# A nanobody against 5-carboxymethyl-2-hydroxymuconate isomerase

The surface covered by this nanobody consisted of two helices and a short loop on 5-carboxymethyl-2-hydroxymuconate isomerase from Alphaproteobacteria. Charged side chains lay among small hydrophobic patches. Nothing was measured in a laboratory: every structure and outcome was computed.

Target sequence: MPNVKLYIDDSRYAEARPRISALLPGLRDMLCARLEVDRAACQLAVLPVLALPDQPGINAELHVLPRASRSRDRLEAVAAELRTLLAQDSGLTVAVRIVTLDAATYVALK

Starting nanobody: ELQLVESGGGLVQAGGSLTVSCAASGDISRVHWSGWSRQAPGKERELVAEISRTGILLHADTVKGRFTISRDNAKNTLYLQMNSLKPEDTAMYYCAAGSMDRKGKEVYHWGQGTQVTVSG

Numbering is sequential along each chain and follows no antibody scheme. At the start, the binder's CDR1 loop rested on the target helix bearing A33, CDR2 on the helix bearing E81, and CDR3 along target residues E36 to R39. Each variant was made from, and compared with, the best design so far, called the current lead.

## S99G

Replacing S99 in CDR3 with glycine made predicted binding much weaker. The serine had no steady contact with the target, and the variant could not be placed reliably, so contacts did not explain the loss. Glycine may have made the loop too flexible in this design.

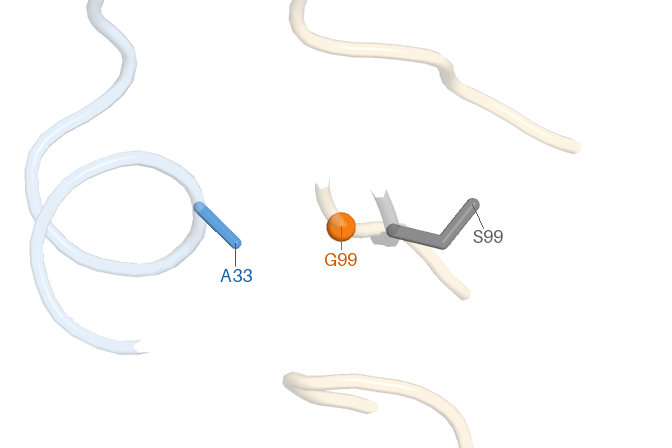
S99G laid onto the earlier pose near target A33, with the old side chain gray, the new one orange and target residues blue. Only one of the repeated predictions is pictured each time, with dashes for its possible hydrogen bonds; the text goes by what most predictions agree on, which may be fewer bonds.

## E106F

With E106F in CDR3, the modelled interface improved, and the variant became the current lead. The glutamate had rested against target E36 while its backbone hydrogen-bonded to target D38. Phenylalanine kept both interactions and also reached target A33. The gain probably came from removing a negative charge beside two acidic residues and covering a small hydrophobic patch.

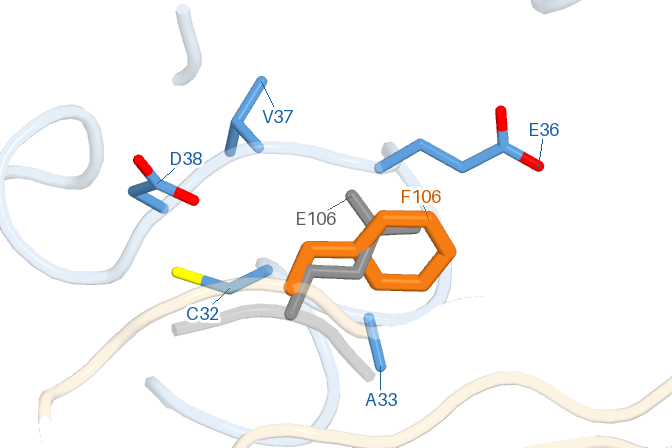
E106F beside target C32, A33, E36, V37 and D38.

## T54Y and D101I

The variant combining T54Y in CDR2 with D101I in CDR3 greatly underperformed in silico. T54 had lain against target E81 and L85, and the backbone of D101 had hydrogen-bonded to target R39. No dependable binding arrangement emerged. Tyrosine may have been too bulky against the helix, or isoleucine may have disturbed CDR3.

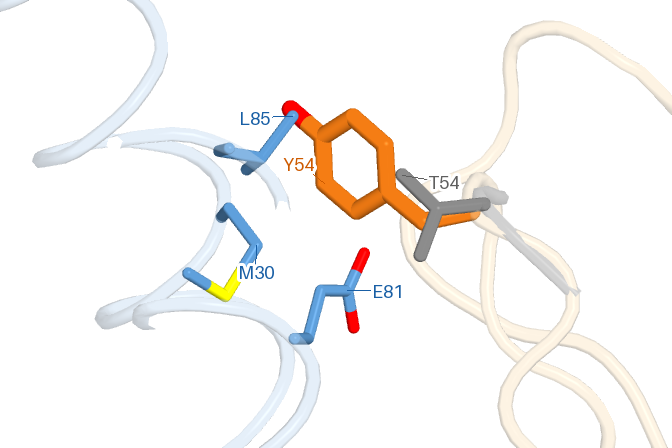
T54Y superimposed on the earlier pose, with target M30, E81 and L85.

## S99L and G104A

Two CDR3 changes, S99L and G104A, were together computed to be highly unfavorable. S99 had only grazed target A33, whereas G104 had formed a backbone-to-backbone hydrogen bond with target R39. The variant's position on the target was uncertain. Both changes added bulk, and either could have distorted the loop.

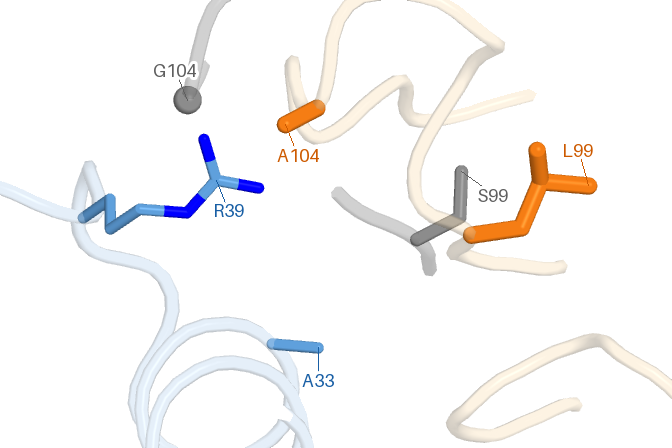
S99L and G104A laid onto the earlier pose, near target A33 and R39.

## H32Y and W33Y

Predicted affinity increased with H32Y and W33Y in CDR1, and both were carried into the current lead. Y32 covered target D29, M30 and A33, as histidine had. Y33 stayed against target A33 and R34, but exchanged tryptophan's hydrogen bond to the A33 backbone for one to target E36.

Elsewhere, binder F106 gained contact with target V37, binder K64 lost its salt bridge to target D73, and binder D101 lost its hydrogen bond to target R39. The aromatic rings may have settled better around the helix, although neither change could be credited alone.

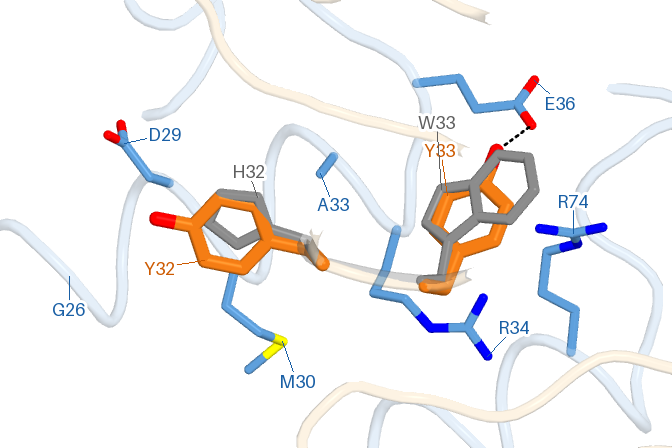
H32Y and W33Y with target residues including D29, M30, A33, R34 and E36.

## K103G and G104S

The CDR3 pair K103G and G104S underperformed in silico. K103 had brushed target R39, and glycine in its place made no steady contact. S104 kept the backbone bond to R39, lay against that residue and added another hydrogen bond. These extra contacts did not account for the decline, which may have reflected a cost in loop conformation.

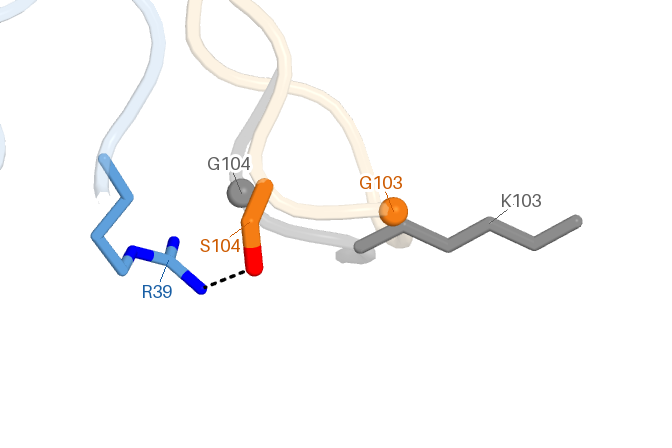
K103G and G104S beside target R39.

## M100Q and F106W

The modelled interface deteriorated sharply with M100Q and F106W in CDR3. M100 had nestled among target D29, C32, A33, D38 and R39, while F106 had covered target A33, E36 and V37. The variant yielded no trustworthy complex. Glutamine may have been too polar for the first site, or tryptophan too large for the second.

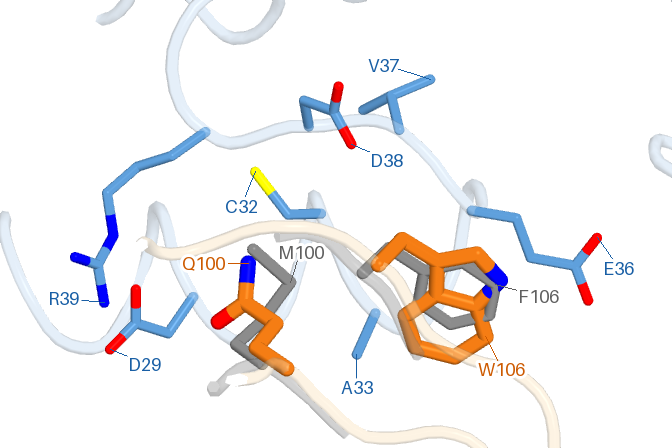
M100Q and F106W among target D29, C32, A33 and E36 to R39.

## Y32V and K105Y

Combining Y32V in CDR1 with K105Y in CDR3 left predicted binding far weaker. Y32 had spanned target D29, M30 and A33, and K105 had formed a salt bridge with target D38. The new contacts could not be assigned with confidence. Valine's shorter reach and the loss of lysine's charge were both plausible causes.

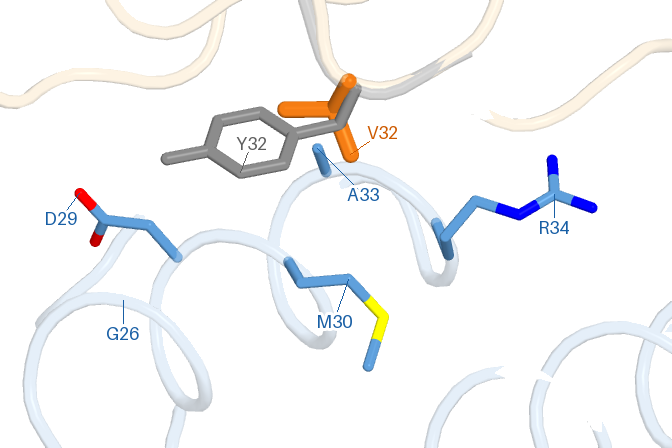
Y32V placed on the earlier pose, with target G26, D29, M30, A33 and R34.

## G104I

G104I alone caused a large decrease in predicted affinity. The backbone bond to target R39 survived, but target D38 lost both its contact with binder M100 and its salt bridge with binder K105. The branched side chain apparently displaced its CDR3 neighbors. A need for glycine's small size or backbone freedom would also fit the alanine and serine variants.

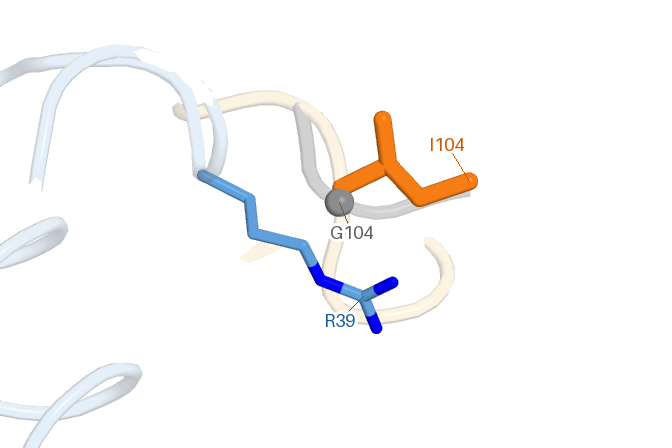
G104I next to target R39.

## M100N and K103G

Together, M100N and K103G in CDR3 were computed to be strongly unfavorable. Asparagine only skimmed target D29, C32 and A33, and lacked methionine's contacts with target D38 and R39. Binder position 103 grazed R39 both before and after. The lost packing suggested that a short, polar side chain filled methionine's site poorly, though K103G may have contributed.

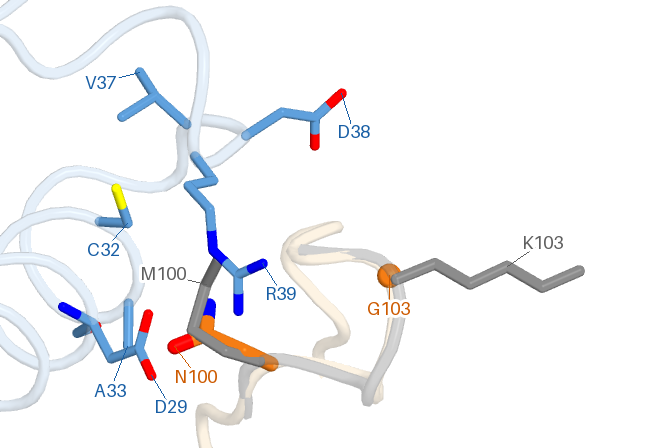
M100N and K103G with target D29, C32, A33 and V37 to R39.

## K105R and F106Y

Predicted binding was much weaker with K105R and F106Y in CDR3. K105 had paired with target D38, and F106 had bonded to that residue through its backbone while covering target A33, E36 and V37. The variant could not be positioned with confidence. Arginine's broader charged group or tyrosine's added hydroxyl may have upset a close fit.

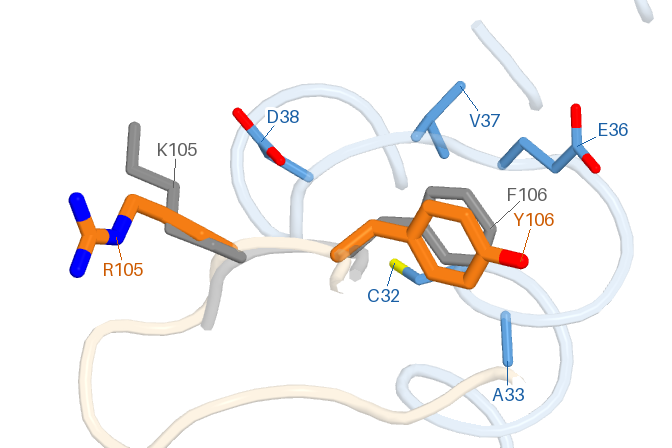
K105R and F106Y beside target C32, A33 and E36 to D38.

## Y33W and S99G

The variant with Y33W in CDR1 and S99G in CDR3 outperformed the current lead in silico and replaced it. Tryptophan kept the contacts with target A33 and R34, gave up tyrosine's hydrogen bond to target E36, and restored the bond to the A33 backbone. G99 lightly touched A33, where serine had made no steady contact, and binder T54 lost a hydrogen bond to target E81.

Neither change was isolated here. S99G had been highly unfavorable in the starting design, which also carried W33, so Y32, F106 or both may have made the glycine acceptable.

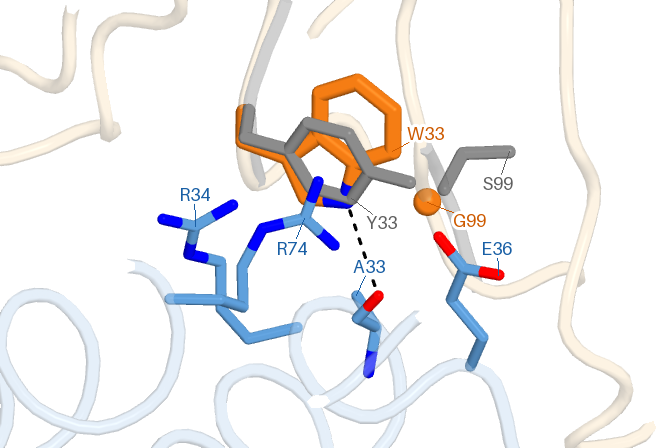
Y33W and S99G near target A33, R34, E36 and R74.

## W33Q and D101Q

With W33Q in CDR1 and D101Q in CDR3, the modelled interface deteriorated greatly. Q33 still bonded to the backbone of target A33 and met target R34, but no longer packed against A33. Binder position 101 remained at the fringe of target R39. Binder T54 regained its bond to target E81, and binder L58 reached target A77. The loss of aromatic surface may have outweighed these gains, although D101Q could have shared responsibility.

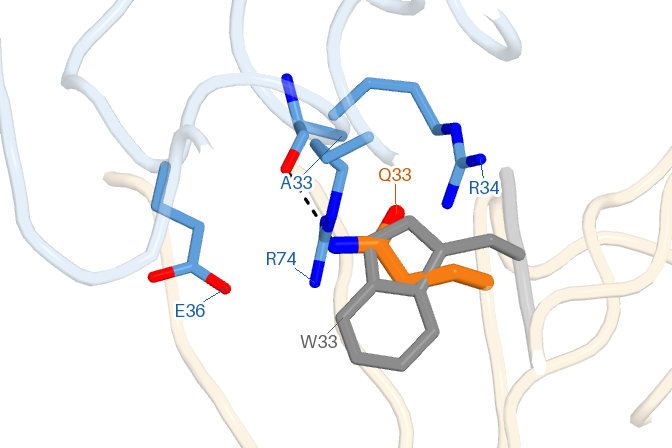
W33Q with target A33, R34, E36 and R74.

## I56L and G104A

Predicted affinity decreased steeply when I56L in CDR2 accompanied G104A in CDR3. I56 had sat on target A77, A80 and E81, and G104 had bonded to the backbone of target R39. No reliable placement was obtained. Losing the glycine was a likely cause, given G104I, but leucine's different branching may also have fitted the helix poorly.

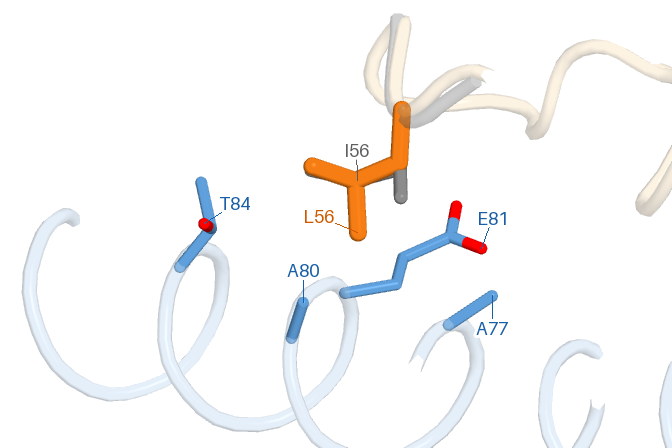
I56L overlaid on the earlier pose, with target A77, A80, E81 and T84.

## R53D and T54V

The CDR2 changes R53D and T54V were computed to be very unfavorable as a pair. R53 had just reached target E81, while T54 had rested on target E81 and L85. The variant's binding geometry was unresolved. Aspartate may have repelled E81, and valine removed a hydroxyl that had bonded to it in some designs.

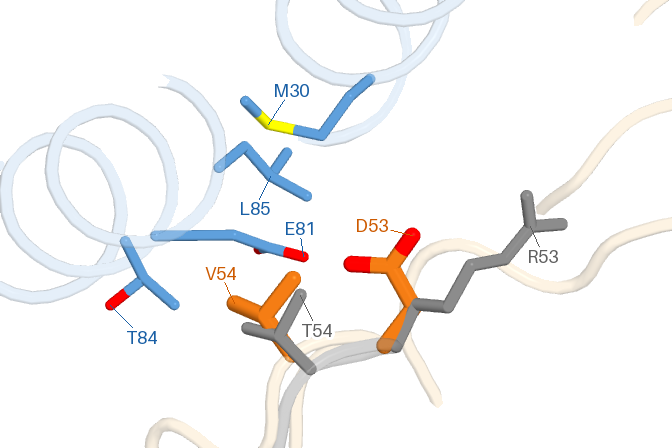
R53D and T54V laid onto the earlier pose, with target M30, E81, T84 and L85.

## Y32H and K103W

The combination of Y32H in CDR1 and K103W in CDR3 underperformed in silico by a wide margin. Histidine met target D29, M30 and A33 as tyrosine had, and tryptophan, like lysine, scarcely reached target R39. Binder T54 lost contact with target E81. These small differences did not explain so large a decline, although H32 and G99 had also fared poorly together in the first variant.

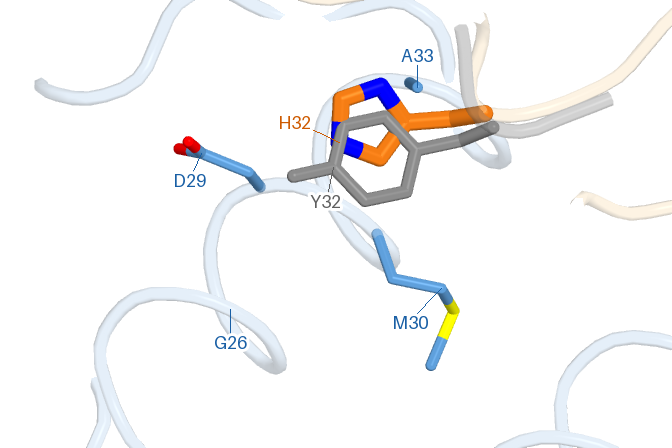
Y32H against target G26, D29, M30 and A33.

## The resulting design

The best design overall was the variant made with Y33W and S99G. It differed from the start by H32Y, S99G and E106F, since position 33 had returned to tryptophan. Its interface was modelled with confidence, and its predicted binding was far stronger than at the start.

Final nanobody: ELQLVESGGGLVQAGGSLTVSCAASGDISRVYWSGWSRQAPGKERELVAEISRTGILLHADTVKGRFTISRDNAKNTLYLQMNSLKPEDTAMYYCAAGGMDRKGKFVYHWGQGTQVTVSG

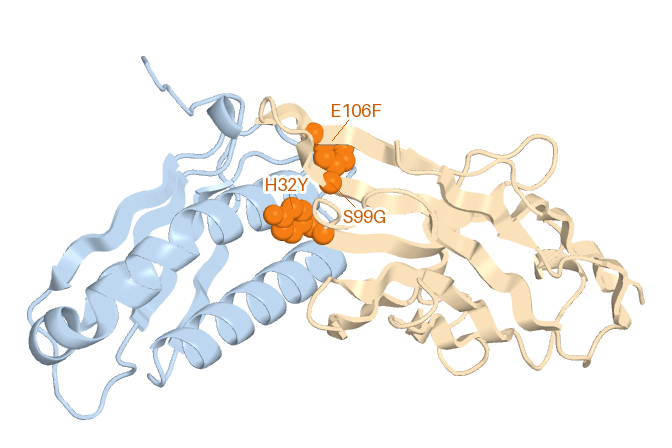
The whole final complex, with the target pale blue, the binder pale orange and the side chains that differ from the start as orange spheres.

## What this target wants from a binder

The predictions favored aromatic and hydrophobic side chains around target A33: tyrosine at binder position 32, tryptophan or tyrosine at 33, a long methionine at 100, and phenylalanine in place of an acid at 106. Nearby, they favored glycine at 104, bonded to the backbone of target R39, and lysine at 105, paired with target D38.

On the other helix, the favored design placed compact T54 and hydrophobic I56 and L58, with binder S52 hydrogen-bonded to target E81. Binder E50 linked both helices through salt bridges to target R34 and R74. E50, S52 and L58 were never varied, so their roles rested on modelled contacts alone.

The clearest thing to avoid was bulk at binder position 104. With less certainty, because the changes came in pairs, the predictions also disfavored polar amides at 100, nonaromatic residues at 32 or 33, an acid at 53, and larger side chains at 54 or 106. Glycine at 99 appeared in a favored design only alongside Y32, W33 and F106, and was best judged together with them.